# Designing a minibinder against a GIY-YIG domain

How does a small protein hold on to a surface that mixes exposed backbone, greasy rings and positive charge? That was the problem posed by this site on a GIY-YIG domain-containing protein from Candidatus Roizmanbacteria, where a strand edge offered hydrogen bonds amid aromatic side chains and lysines.

Target sequence: MFYVYVLLSGDNRSYIGCCFDLKERFKLHQKGKVDATKSRLPVKLATYFAFSDKYTAFNFEKYLKSGSGRGFIKNII

Starting binder, 70 residues: DEIVLTPEADGNTIEIYVPERKVANEKKLSILVRELKKQLPGKKVRFIPIDGEKFSEEQREVLERVLREN

Predicted starting complex, target first:
């Protein structure tokens, strides 16, 4: 399974990532071991999407990181 | 915050793991489902409680309605 996930920091900003082991990846975020989010802790897992195909997951992550994808995420989280 | 992973490997289904409290906003869920189907045509959407709890009966009715109507 391949995961596209959305973290929410306390300032209501979102972070979008993709991984194959979400439990491990989220623990790294929480421990401050991911540079992109360590200055924004604490973070919580707002939602995630599970895919069986990595190319579909990768393309969806790209969409979520686009301008329209970010607007979409802000409206639903 | 324990993530419960689902073993189902249907390539046509997208599983969305959401906090149960987010199910209260049917309009936001409808927007989510419509956009997912637009970006991922031919995929089915299934909602899973992110915390490993079960959706309440009311929450299940909202999810079923959103999936049926979008």
């Amino acid at each position: 399974m391949f995961y596209v996930y959305v973290l929410l920091s306390g300032d209501n900003r979102s972070y979008i990532g993709c991984c194959f082991d979400l439990k491990e990846r989220f623990k790294l975020h929480q421990k401050g071991k991911v540079d992109a989010t360590k200055s924004r802790l604490p973070v919580k897992l707002a939602t995630y999407f599970a895919f069986s195909d990595k190319y579909t997951a990768f393309n969806f992550e790209k969409y979520l990181k686009s301008g329209s994808g970010r607007g979409f995420i802000k409206n639903i989280i | 915050d324990e993530i419960v992973l689902t073993p189902e490997a249907d390539g046509n289904t997208i599983e969305i793991y959401v906090p149960e409290r987010k199910v209260a906003n049917e309009k936001k869920l409808s927007i989510l489902v419509r956009e997912l189907k637009k970006q991922l045509p031919g995929k089915k959407v299934r909602f899973i409680p992110i915390d490993g709890e079960k959706f309440s009966e009311e929450q299940r009715e909202v999810l079923e309605r959103v999936l049926r109507e979008n």

The starting binder paired its first strand with that edge and laid its first helix against the neighboring aromatics. Every structure and every effect on binding here was computed, not measured. Each mutant was made from, and compared with, the best design so far, called the template. Mutations always refer to the binder.

1. L36Q changed a leucine in the first helix that rested against target F49 and F60. The mutant was predicted to bind far more loosely than the template, and no reliable bound arrangement emerged. A polar amide was probably a poor fit between those nonpolar rings.

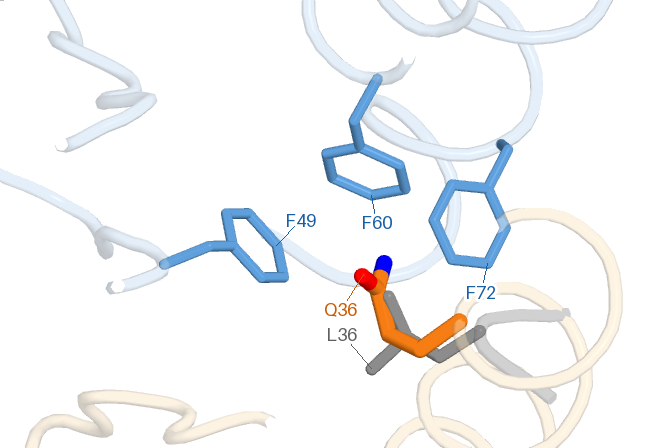
L36Q laid onto the earlier design's pose near target F49, F60 and F72, with the old side chain gray, the new one orange and target residues blue. Here and below, any dashes link polar atoms that lie close in one sampled model; the text counts only contacts that most of the models share.

2. L5D replaced a loop leucine that touched target Y3 and K23. The mutant gained predicted affinity and became the template. The aspartate found no lasting partner, while binder L36 reached target F72 and binder I3 lost its touch on target Y48 and its hydrogen bond to target K23. Negative charge near that lysine may have helped, but the contacts did not explain the gain.

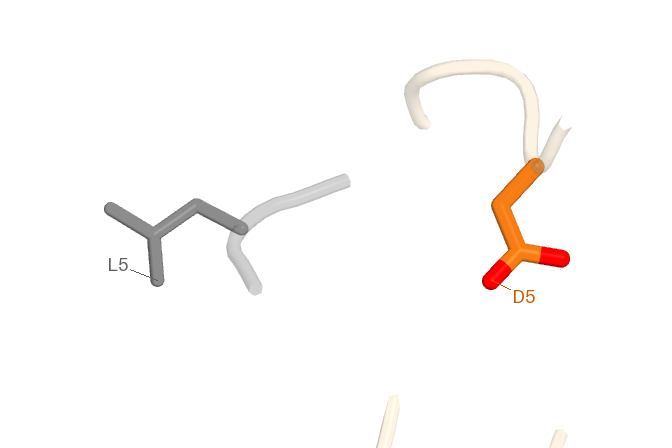
L5D, with the old binder laid onto the new pose and no target residue close enough to draw.

3. I14A shortened a first-strand side chain lying against target F51. What it did, basically, was reduce predicted binding. Alanine still reached the ring, but its methyl group presumably covered too little of it.

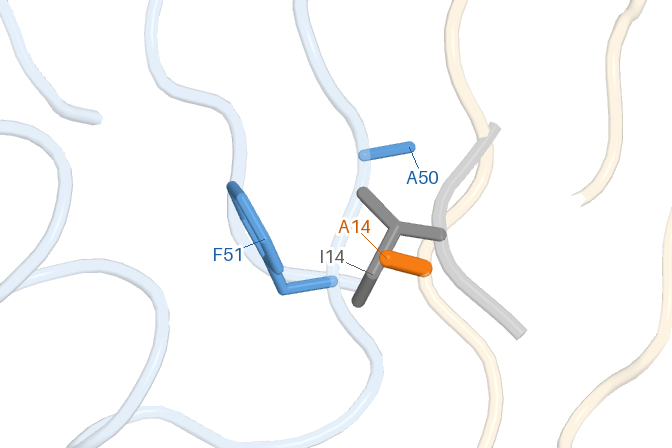
I14A beside target A50 and F51.

4. D1Q altered the N-terminal aspartate, which had no consistent contact with the target. In models of the complex, the mutant bound more favorably, and it became the template. Glutamine lay against target L45 and hydrogen-bonded to its backbone. Binder I3 regained target Y48, and the backbone of binder V4 bonded to that tyrosine too, suggesting that the whole tail had been anchored.

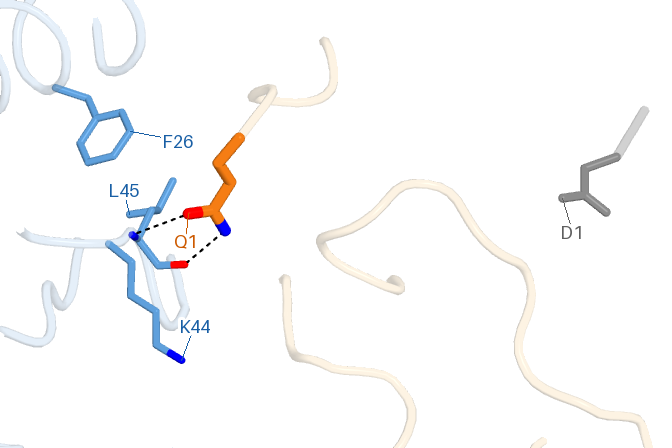
D1Q near target F26, K44 and L45, with the old binder laid onto the new pose.

5. I50L rearranged a loop side chain that touched target L45, T47 and Y48. It came out as probably tighter than the template and was kept. Leucine held only Y48, while binder Q1 picked up target K44. Moving the side chain's branch may have let the tail settle better.

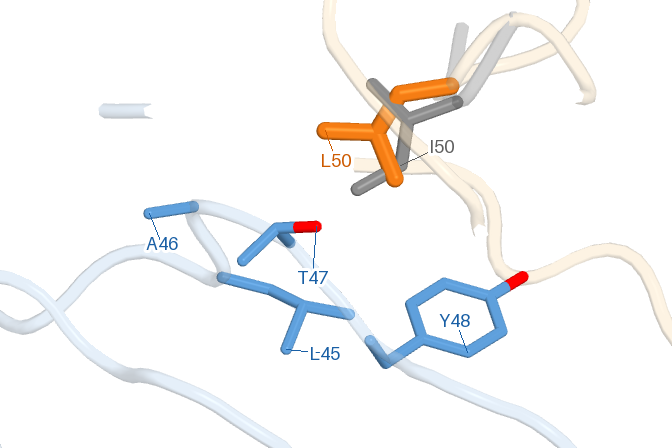
I50L beside target L45, A46, T47 and Y48.

6. K22R swapped a loop lysine that lay along target I76 and I77 and hydrogen-bonded to the I77 backbone. Binding was predicted to be looser. Arginine kept only I76, a loss that a new backbone bond from binder G11 to target S52 apparently did not offset. Lysine's compact tip may have suited the end of the target chain better.

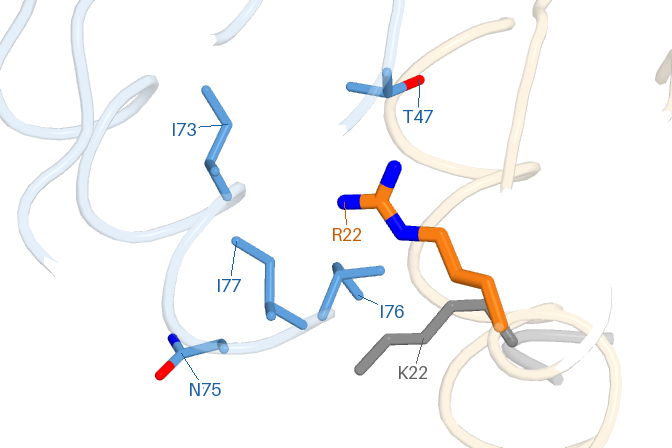
K22R near target T47, I73, N75, I76 and I77.

7. Q1D restored the original aspartate in place of the glutamine that touched target K44 and L45 and bonded to the L45 backbone. The mutant lost a great deal of predicted affinity. Aspartate merely grazed target K23. Being shorter and lacking an amide NH, it probably could not make the same anchor.

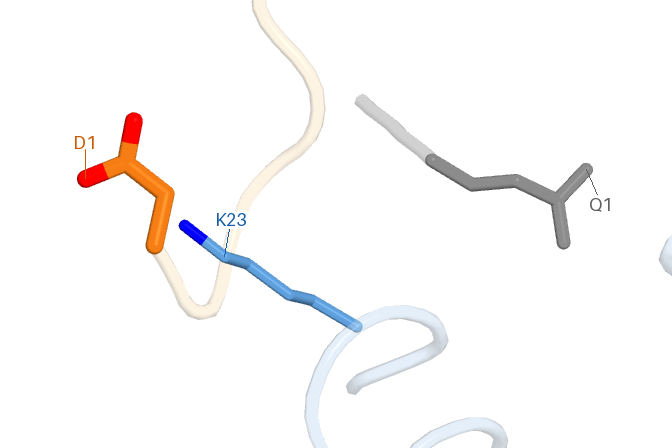
Q1D near target K23, with the old binder laid onto the new pose.

8. Q1N+Y17T+L40M changed that same glutamine, a strand tyrosine that lay on target Y48 and made backbone bonds to target T47 and Y48, and a loop leucine touching target F60. Together they sharply reduced predicted binding. Threonine kept the strand pairing and added a bond to the Y48 backbone, while methionine spread across target F51, T56 and F60. However, asparagine lost hold, and binder I3 left target L22, K23 and F26. A released tail was a plausible cause, though no mutation was isolated.

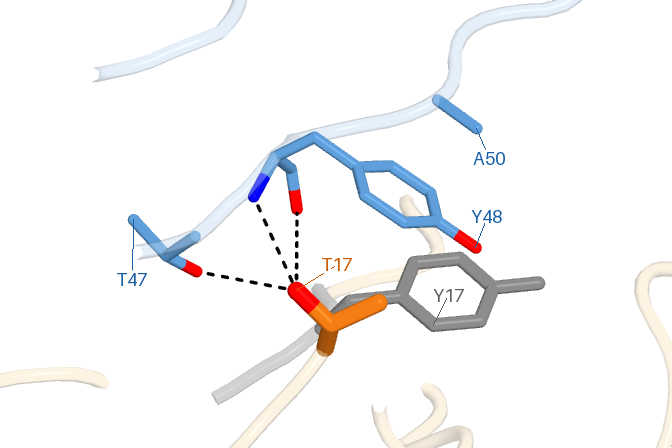
Y17T beside target T47, Y48 and A50.

9. V4P+I14V+V18I altered the valine whose backbone bonded to target Y48, the isoleucine on target F51, and a strand valine that brushed target T47. The modelled mutant bound about as favorably as the template, which stayed. Proline, having no backbone NH, gave up the bond, while the other substitutions preserved their contacts. Binder Q39 gained target F60 and binder Q1 lost target K44, so small effects may have cancelled.

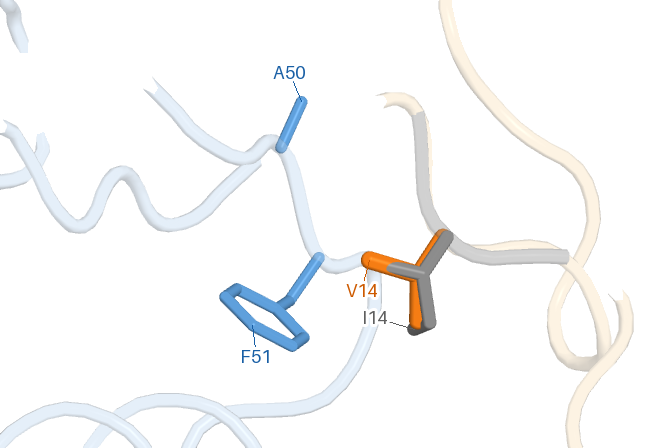
I14V beside target A50 and F51.

10. K43Q neutralized a loop lysine that only skimmed target T56. It was judged probably far looser than the template. Glutamine made no persistent contact. Binder L40 gained target F51, but binder Q1 lost target K44 and binder K22 lost target I76. These shifts did not readily explain so large a drop.

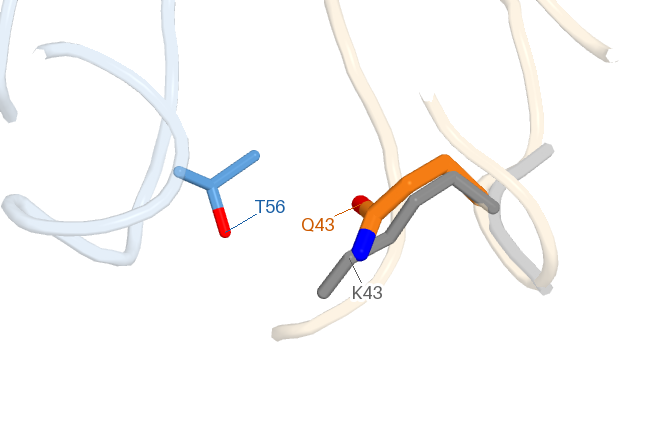
K43Q near target T56.

11. L32N changed a helix leucine that sat against target F72 and I76. Predicted binding was looser. Asparagine retained only F72, and its small polar side chain was probably a poor cover for this greasy patch.

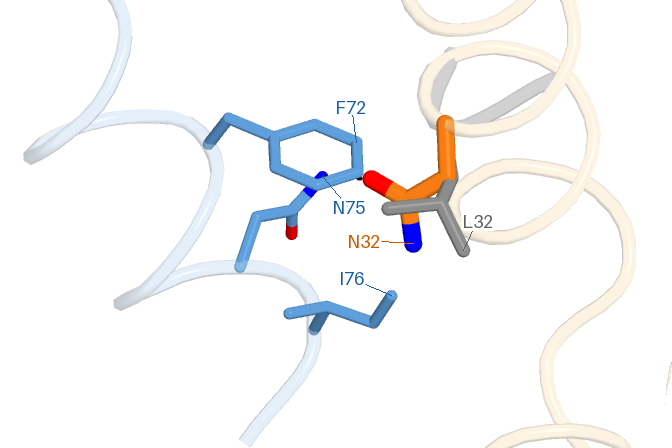
L32N beside target F72, N75 and I76.

12. E8R+P19V+E35D replaced a glutamate grazing target M1, a proline grazing target A46 and I76, and a helix glutamate that touched target Y63 and F72 and hydrogen-bonded to Y63. The mutant lost much of its predicted affinity. Arginine and valine remained peripheral, and aspartate kept only F72, presumably too short to reach Y63. Despite new contacts elsewhere, binder V4 and K22 also lost their hydrogen bonds to the target, so the blame could not be assigned.

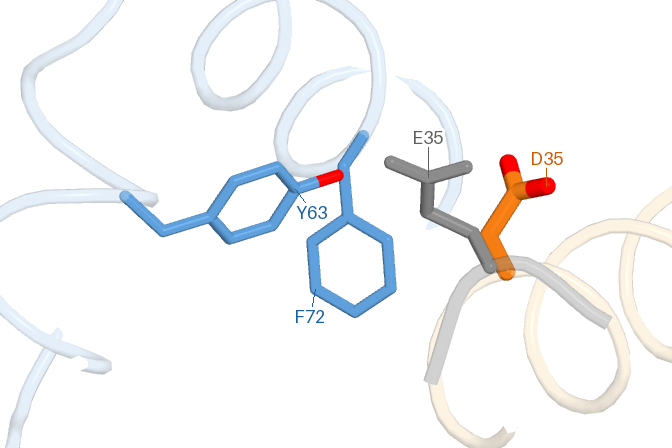
E35D beside target Y63 and F72.

13. I3F enlarged a tail residue nestled among target L22, K23, F26 and L45. It left predicted binding essentially as it was, and the template stayed. The ring kept those neighbors and added target Y48, while binder Q1 lost target K44. The hollow seemed to accept extra bulk without rewarding it.

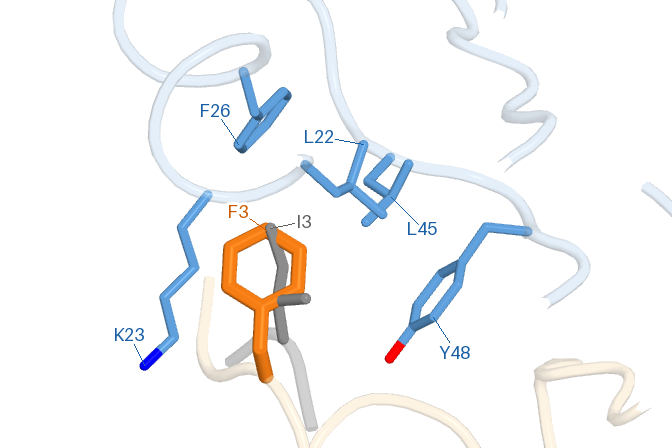
I3F among target L22, K23, F26, L45 and Y48.

14. L40V trimmed the loop leucine touching target F60. In the modelled complex, it bound less favorably. Valine met target T56 instead, and binder L36 lost target F72. The shorter side chain probably could not reach the aromatic patch.

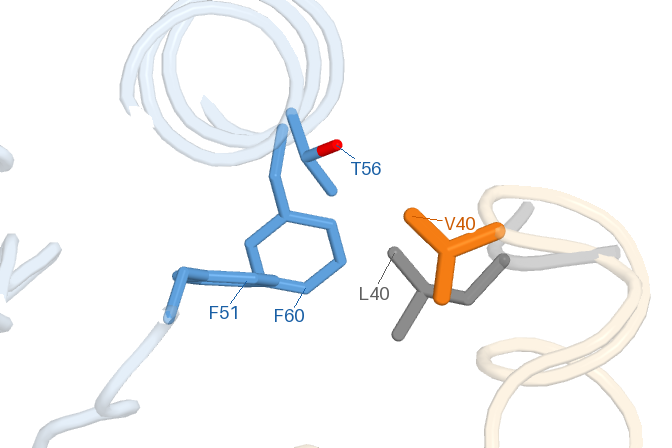
L40V near target F51, T56 and F60.

15. A9P+I14V+K27R changed a loop alanine and a helix lysine, neither in regular contact with the target, along with the isoleucine on target F51. The mutant came out as probably tighter and became the template. Proline met target M1, valine kept F51, and arginine stayed clear. Binder Q39 gained target F60, while binder L32 lost target I76. Proline may have stiffened its loop usefully, but the credit belonged to the set.

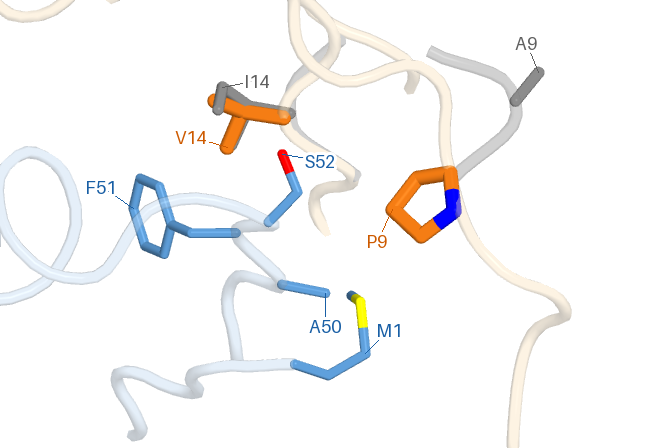
I14V and A9P near target M1, A50, F51 and S52.

16. E15I replaced a strand glutamate whose backbone paired with target A50. Binding was predicted to be looser. The pairing survived and binder I3 added target Y48, so the contacts offered no explanation. An exposed position may simply have preferred a charged side chain.

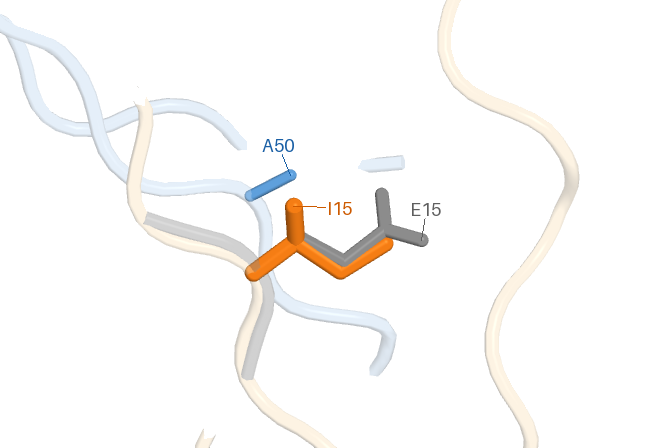
E15I beside target A50.

17. V4P+L32I+K54R altered the valine bonded to target Y48, the leucine now touching target F72 and N75, and a loop lysine with no settled target contact. The mutant roughly kept the template's predicted affinity and was not adopted. Isoleucine added target I76, and arginine found no partner. Proline again lost the Y48 bond, while binder I3 gained a backbone bond to target K23, perhaps compensating.

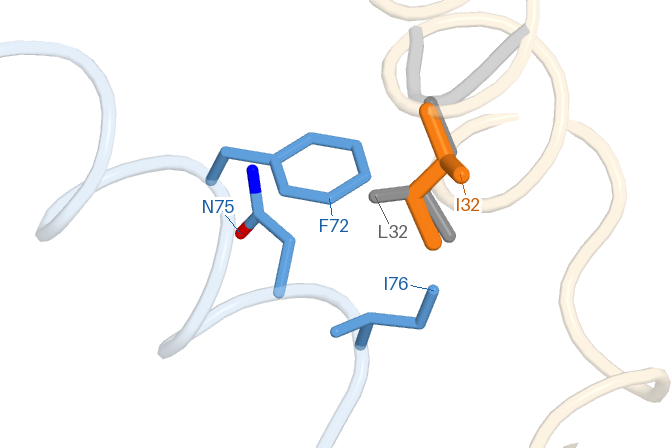
L32I, as part of the combined mutant, beside target F72, N75 and I76.

18. L32I alone changed the leucine on target F72 and N75. It left predicted binding about where it was, so the template stayed. Isoleucine again added target I76, suggesting that either of these similarly sized hydrocarbons covered the patch adequately.

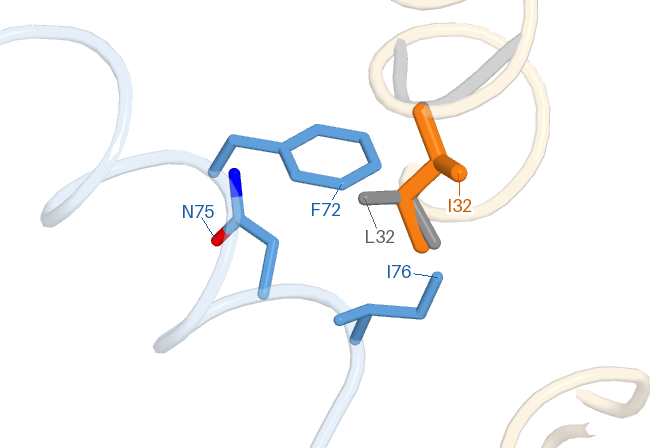
L32I alone beside target F72, N75 and I76.

The best design was the template from mutant 15, carrying D1Q+L5D+A9P+I14V+K27R+I50L. It was predicted to bind far better than the start, with a confidently modelled interface in which binder D5 now formed a salt bridge with target K23.

Final sequence: QEIVDTPEPDGNTVEIYVPERKVANERKLSILVRELKKQLPGKKVRFIPLDGEKFSEEQREVLERVLREN

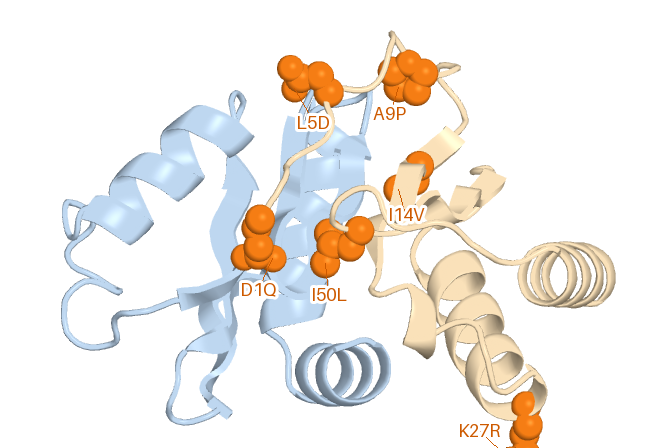
The whole final complex, with the target pale blue, the binder pale orange and side chains that differ from the start as orange spheres.

So what did this target want? The predictions favored a strand paired with the target edge through binder E15 and Y17, with nonpolar cover for target F49 and F51 from binder positions 16 and 14. At 14, valine appeared sufficient, but alanine did not. The target's F60 and F72 patch called for leucine at binder 36 and 40, and leucine or isoleucine at 32, with binder E35 reaching target Y63.

Around that core, the predictions favored glutamine at binder position 1 to hold the target L45 backbone, isoleucine or phenylalanine at 3, aspartate at 5, leucine at 50 against target Y48, and lysine at 22 against target I77. They argued against polar amides at 32 and 36, shorter side chains at 1 and 40, and arginine at 22. Binder E15 and K43 were also best left alone, even though their side chains showed little contact with the target.